# Designing a minibinder for an IclR family regulator

The target is an IclR family transcriptional regulator from Sphingomonadaceae, possibly just one domain of it.

Target sequence: MDGGSKTIERIEHILHALEGGSNEGLSAAEVAAATGFDKATAYRALISLSRIGILDRDQQTRKFRLGIYLFNLGAVVARRFSVLAHARQEMMAIARETGDTVFLSVRNKYDSVCIDCATGAYPIKAQTLTVGEAVPLGVSAGGVAMLATMPDDEVRHAIQFNAVEIGSFRSVRPEQVYEHVELARRDGYAHYAGHVVAGMGAVARAIRDSSGKGVAVISVTALLDRLNAQRVRFIDELLKTAVTEIERRALLLGNRLESLTGA

Its site combines an N-terminal patch, including E12, H13, H16 and A34, with a second patch, including Y110, D111 and the helical stretch from D153 to E165. The binder has 75 residues and three helices.

Starting binder: MFEELLEEFREAVRRFKEGRFEEFLEAYREALERSLEKYRNLSEKFIRALLRIELYKFFEDYFAEEREVKRARGR

The two are predicted to dock like this:
């Protein structure tokens, strides 16, 4: 517990410090300050992580940043997304039909993680997420759509766990998330306005495994001015068609959609 | 660096266990705000991630225990 667990905790904190930092990285002193470790401890960990490729060190600035080996590991993880057969094609069709931005995300613990994006032709892009970015369940329409497929105690756990993060996004309160989950259970889709980025809204549907549990979501994000009730229904019909096709293809190919979740 | 805030966070977590959710939320928000002010040279995203790691450590055990109690009752 003490030696081995403490070493893993140091690595965890260092990775999070570098994830939150600029693309140029952090010096050993900056990492030490951010993590509370003494400078020598931080430096030894940074050097060790650099030797195995998890970090790299800029030769000019001597700063540490996330290393290219993480991209290789990410590519290995991304192979699991192939169980969502034709998802990219369905996303591109929706983006073409709406002109808006379409995201595909998967559940990871109490977050949704963006794994793909398709942009439409509308000049003002609603690029609210990047691939790899995690959003707490309950903050986005996609997260609400996922929660709507879960039992009440799992919904409560996610909202309680994420309560502070939910409360810091655009005046959303945790109590309101329960209401949105109930609406999404009733309607089959989630619709959020202005919560993540002011002036943007989203419509989302969950992709469900054979047990009915949401393992992924497709979301359409657009300017609020483009999301009147009629357009929301139009977008949802496109989402429903796409989700149905993705689920149908997974069944026909024998793909196990439940393999997407990291929980 | 975060030891003072972690101790306050642990006190907030005790209020959650006692059913005092609003006091937990307020204490957590205060810890986050102090961290953002104290460490202005670091991104907000990093500070939130750090506190989220601590939150996950607590809630992982708490939710697992709650499920065990529910399973024992749910016949």

All structures and outcomes here come from computer prediction, and none is measured in an experiment. Each step mutates the running best binder and is compared with it.

## Along the target's second patch

Problem 1. What happens with E to M at position 66 and R to L at position 67, both in helix 3?

Solution. Predicted affinity falls. Binder E66 makes a salt bridge to target R156 and a hydrogen bond to target H157, which binder R67 only grazes. The variant has no reliable pose, but methionine cannot supply that charge pairing, a plausible cost.

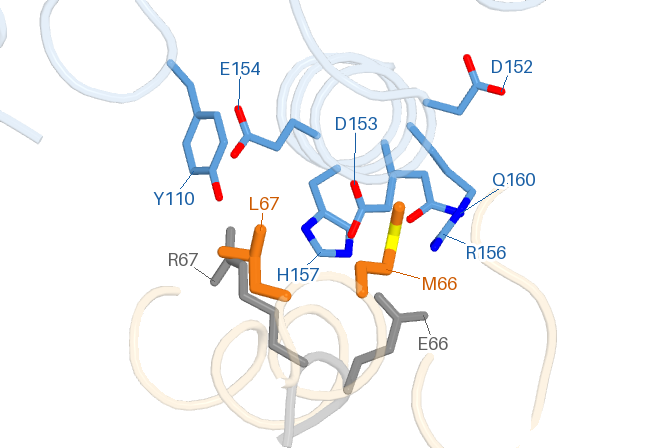
E to M at position 66 and R to L at position 67 near target R156 and H157, with old side chains gray, new ones orange and target residues blue. The close-ups each come from a single predicted structure, whose polar contacts are dashed; the description keeps to bonds found in a majority of the models.

Problem 2. How about F to T at position 21, in helix 2, with L to Y at position 55, in helix 3?

Solution. Computed binding goes down, and the binder's placement becomes uncertain. Its F21 lies against target Q160 and A163, and its L55 against target F161. Threonine may cover too little surface, or tyrosine may crowd its neighbors.

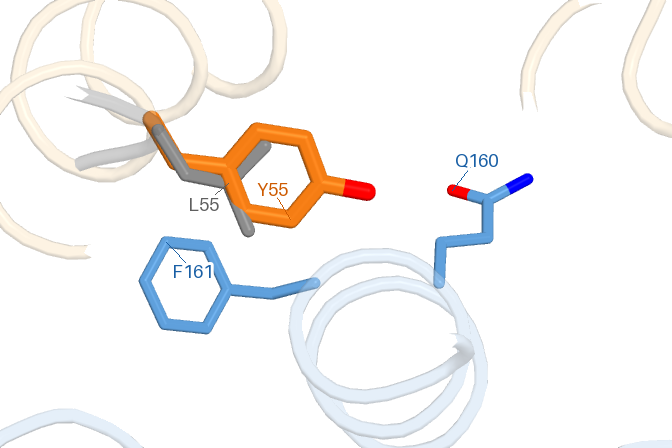
L to Y at position 55, beside target Q160 and F161.

Problem 3. What if helix 2 takes Y to L at position 28 and R to L at position 29?

Solution. Predicted affinity drops. Both original side chains rest on target V164. Leucine suits valine chemically but may lack their reach, though no dependable pose emerges to check this.

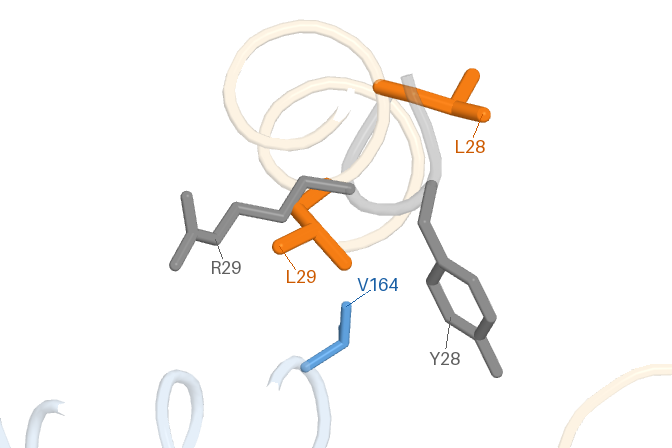
Y to L at position 28 and R to L at position 29, near target V164.

Problem 4. What follows from L to M at position 25, K to S at position 45, R to N at position 48 and L to F at position 55?

Solution. Computed binding goes down, with no trustworthy pose. In the running best, L25 touches target A163, R48 pairs with target E165, L55 meets target F161, and K45 has no steady partner. Neutral asparagine cannot keep the salt bridge, but any of these mutations could contribute.

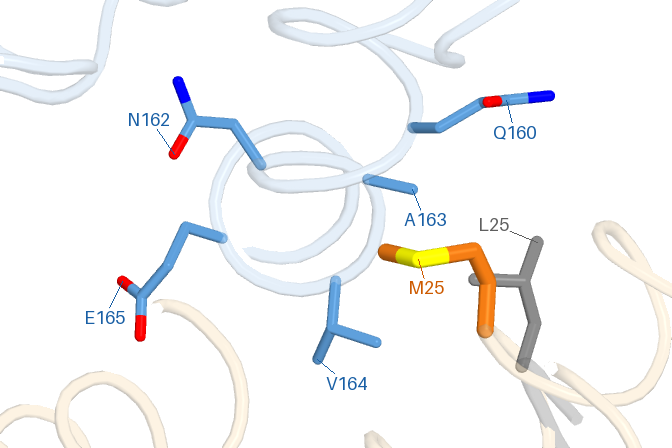
L to M at position 25, near target A163 and V164.

## The face of helix 3

Problem 5. What comes of F to Y at position 46 and I to S at position 53?

Solution. Predicted affinity is about the same. Either ring at binder position 46 lies on target H16 and A17, while serine trades packing against target E12 for a hydrogen bond. Binder F2 also reaches target A34, and binder K57 pairs with target E12. The starting design remains the running best.

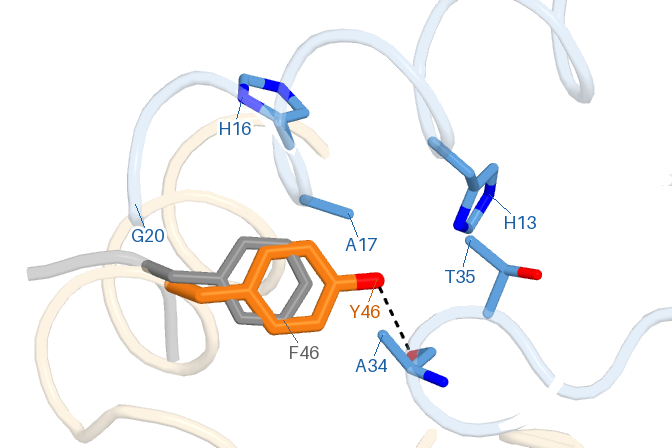
F to Y at position 46, beside target H16 and A17.

Problem 6. How does the binder fare with R to H at position 52 and R to V at position 67?

Solution. Predicted affinity falls, and the pose is unresolved. Binder R52 forms a salt bridge with target D111, hydrogen bonds to target N162, and lies against target P136 and F161. Shorter, mostly neutral histidine probably cannot do all this. Binder R67 only skims target H157, yet it also changes in step 1 and cannot be dismissed.

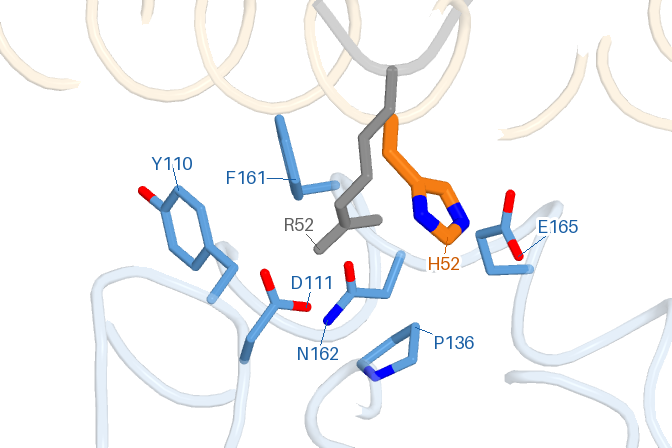
R to H at position 52, near target D111, P136, F161 and N162.

Problem 7. What about F to Y at position 24, in helix 2, together with F to Y at position 46?

Solution. Predicted affinity rises, and both mutations enter the running best. Binder position 24 goes from no steady contact to brushing target V164. Binder Y46 stays on target H16 and A17, while binder F21 loses target Q160. These contacts do not clearly explain the gain.

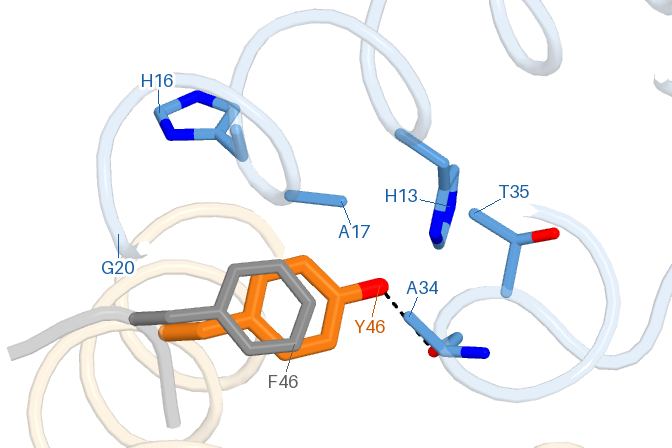
F to Y at position 46, with target H16, A17 and A34.

Problem 8. What is the effect of L to I at position 50 and F to W at position 63?

Solution. Computed binding goes up, and both are carried forward. Isoleucine settles against target H13, which leucine hardly reaches. Tryptophan keeps phenylalanine's contacts with target Y110 and H157, adds target F161, and hydrogen bonds to target Q160. Its larger ring and NH group seem suited to this aromatic and polar patch, though either mutation may drive the gain.

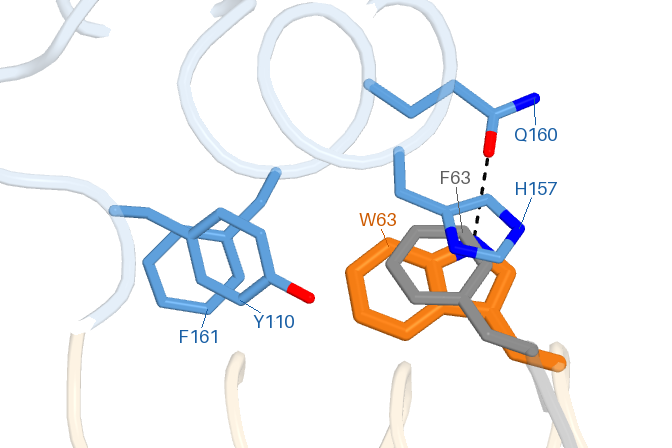
F to W at position 63, among target Y110, H157, Q160 and F161.

Problem 9. Where do Y to Q at position 46, I to L at position 50, Y to R at position 56 and W to R at position 63 lead?

Solution. Predicted affinity falls sharply, and no reliable pose remains. The running best sets Y46 on target H16, A17 and A34, I50 on target H13, and both Y56 and W63 on target F161. Replacing the rings with flexible polar chains probably strips packing from both patches.

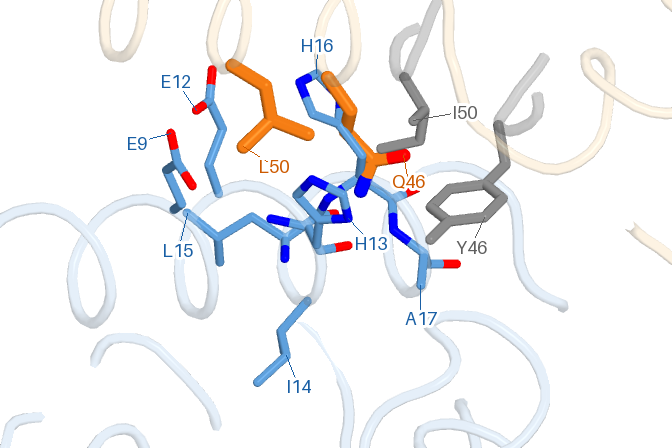
Y to Q at position 46 and I to L at position 50, near target H13, H16 and A17.

## Across both patches

Problem 10. What results from F to L at position 16, A to G at position 49, I to S at position 53 and F to L at position 59?

Solution. Predicted affinity rises, and all four join the running best. Binder L16 keeps target Q160, G49 eases away from target H16, S53 swaps packing for a hydrogen bond to target E12, and L59 keeps target F161 but leaves Q160.

Elsewhere, binder Y24 now lies on target Q160 and hydrogen bonds to its backbone, binder I50 reaches target H16, and binder L55 leaves target F161. Smaller side chains may let their neighbors seat better, but no single mutation earns the credit.

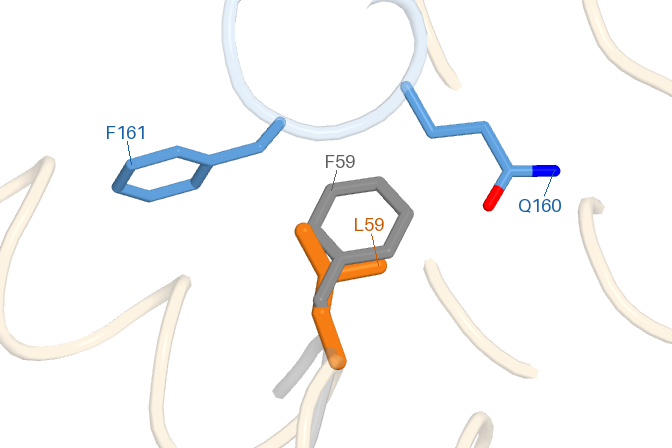
F to L at position 59, beside target Q160 and F161.

Problem 11. How does helix 2 respond to F to L at position 21 and L to V at position 32?

Solution. Computed binding goes down. Binder F21 spans target Q160, A163 and P174, whereas leucine retains only Q160. Valine loses a faint touch on target V164. Binder L16 and Y24 also leave target Q160, and gains by binder Y28 and R29 at target E165 and V164 apparently do not compensate. With step 2, this suggests position 21 prefers a ring.

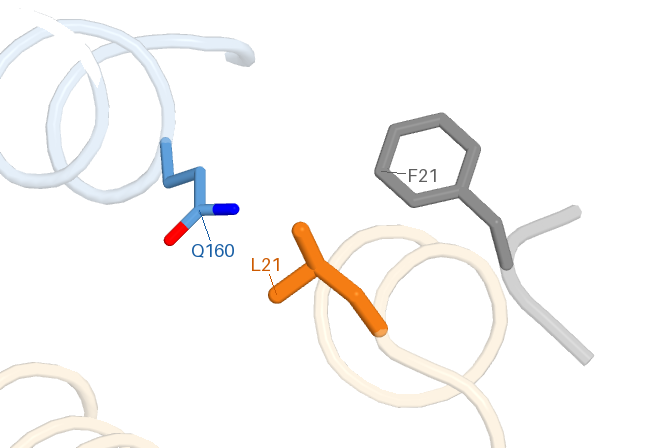
F to L at position 21, near target Q160.

Problem 12. What happens with Y to K at position 28 and, in a loop, L to F at position 42?

Solution. Predicted affinity drops steeply, leaving the pose in doubt. Binder Y28 rests on target V164, and binder L42 on target A34. Lysine may cover valine poorly, and phenylalanine may be too bulky for the loop's contact.

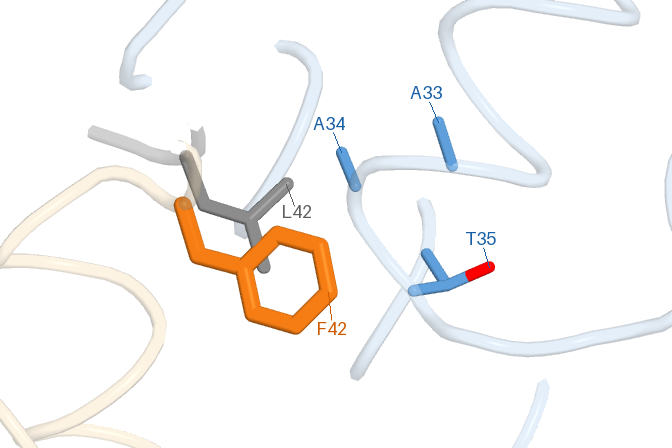
L to F at position 42, near target A34 and T35.

Problem 13. What about L to Y at position 6, in helix 1, with Y to F at position 46?

Solution. Computed binding holds about level, so the running best stands. Neither residue at binder position 6 has a steady target contact. Phenylalanine keeps the packing on target H16, A17 and A34 but loses the hydrogen bond to the A34 backbone, and binder K45 leaves target G20. The ring seems to matter more than its hydroxyl.

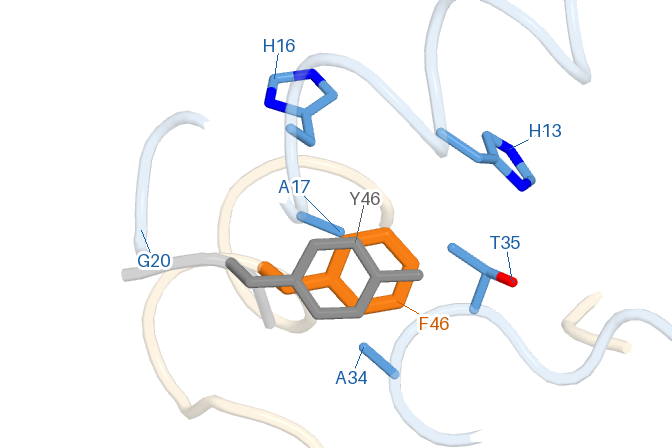
Y to F at position 46, beside target H16, A17 and A34.

Problem 14. What follows from L to Y at position 16 and Y to Q at position 46?

Solution. Predicted affinity falls a long way. Binder Y16 keeps its packing on target Q160 and adds a hydrogen bond, but binder Y24 loses that residue and binder F21 loses target P174. Glutamine hydrogen bonds to the target's A17 backbone while giving up the ring's packing. Binder R52, L55 and Y56 gain contacts, apparently too little. Steps 9 and 13 make the missing ring a likely cause, though displacing binder Y24 may also hurt.

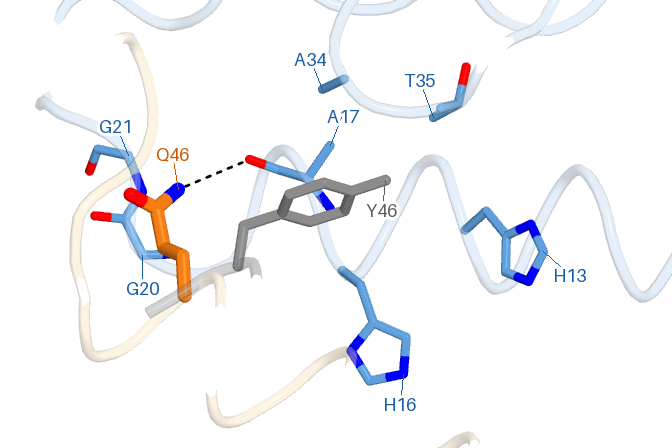
Y to Q at position 46, near target H16, A17 and A34.

Problem 15. How do M to S at position 1 and Y to Q at position 24 turn out?

Solution. Computed binding goes far down, and the binder cannot be placed with confidence. Its M1 touches target T35, while its Y24 packs against target Q160 and bonds to that backbone. Glutamine can donate a hydrogen bond but probably cannot match tyrosine's reach and flat surface. Shortening the methionine may add to the loss.

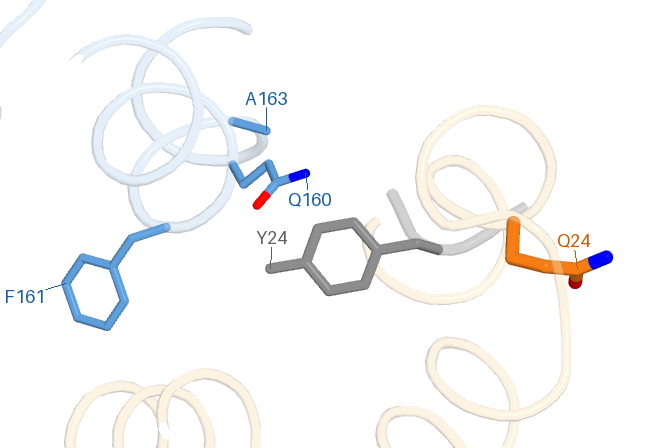
Y to Q at position 24, near target Q160, F161 and A163.

## From helix 1 to the start of helix 3

Problem 16. What is the effect of F to L at position 9 and E to D at position 44?

Solution. Predicted affinity rises, and both enter the running best. Neither position steadily touches the target before or after, and binder K45 loses target G20. The contacts leave the gain unexplained.

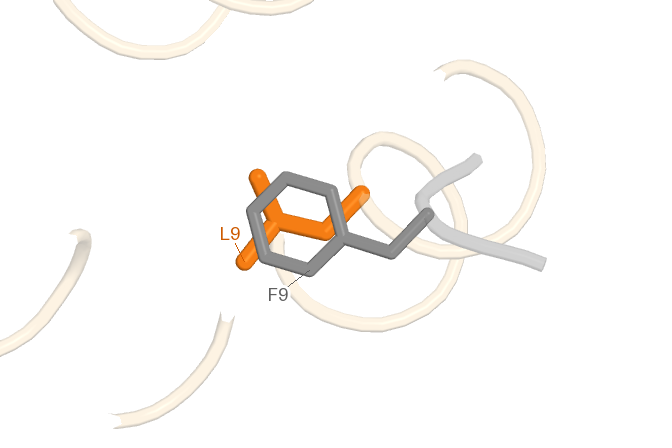
F to L at position 9, with no target residue close enough to draw.

Problem 17. What comes of R to K at position 15, in helix 1, and E to R at position 33, in helix 2?

Solution. Computed binding is essentially unchanged, and neither is kept. Both positions lack steady target contacts throughout, which may explain why even a charge reversal is tolerated. Binder K45 slips off target E19.

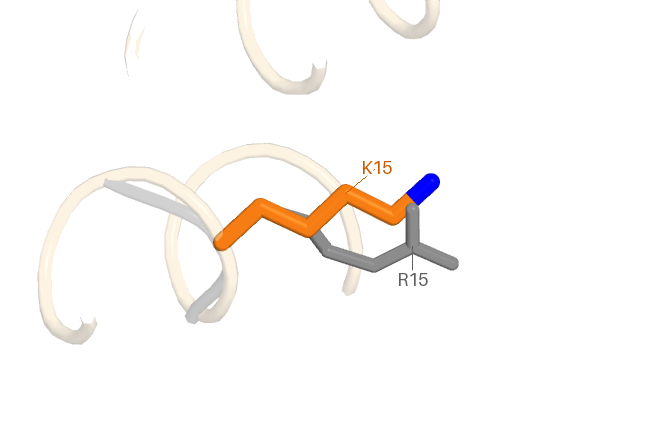
R to K at position 15, with no target residue nearby.

Problem 18. What happens with L to F at position 36, in helix 2, and R to P at position 40, in the following loop?

Solution. Predicted affinity stays about where it is, as does the running best. Neither the old nor the new side chains steadily engage the target, and the loop appears to accommodate proline.

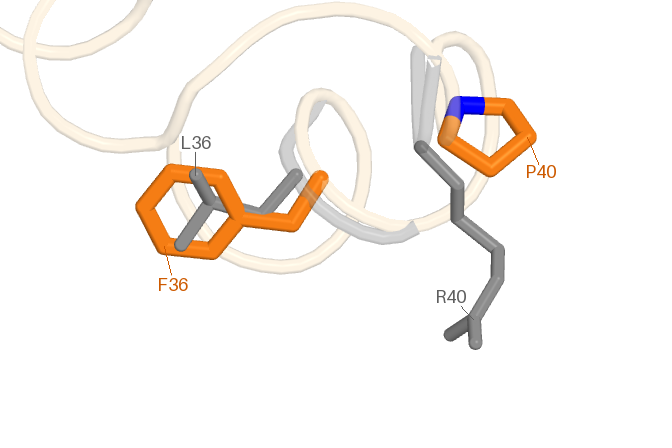
L to F at position 36 and R to P at position 40, with no target residue in range.

## The whole interface

The best design overall comes from step 16 and carries the mutations of steps 7, 8, 10 and 16. Its predicted affinity is far above the start's, with a confidently modelled interface.

Final binder: MFEELLEELREAVRRLKEGRFEEYLEAYREALERSLEKYRNLSDKYIRGILRSELYKFLEDYWAEEREVKRARGR

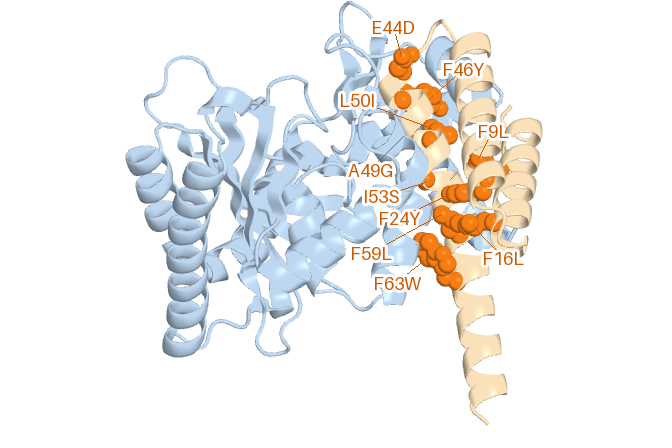
The final complex, with the target pale blue, the binder pale orange and side chains that differ from the start as orange spheres.

Because mutations come in groups, each position's preference is an inference. On the N-terminal patch, the predictions favor an aromatic ring at binder position 46 over target H16, A17 and A34. They also favor binder L42 on target A34 and binder I50 on target H13 and H16, with small G49 and S53 accommodated alongside.

On the second patch, they favor binder W63 and Y56 around target Y110 and F161, with L59 next to them. Binder F21, Y24 and Y28 cover target A163, Q160 and V164, and binder L16 also meets Q160. Charge pairing comes from binder R52 at target D111 and E165, and binder E66 at target R156.

The predictions argue against removing those charges, enlarging binder position 42, or replacing the rings at binder positions 21, 24, 28, 46, 56 and 63 with smaller or flexible polar side chains, even ones that offer a hydrogen bond.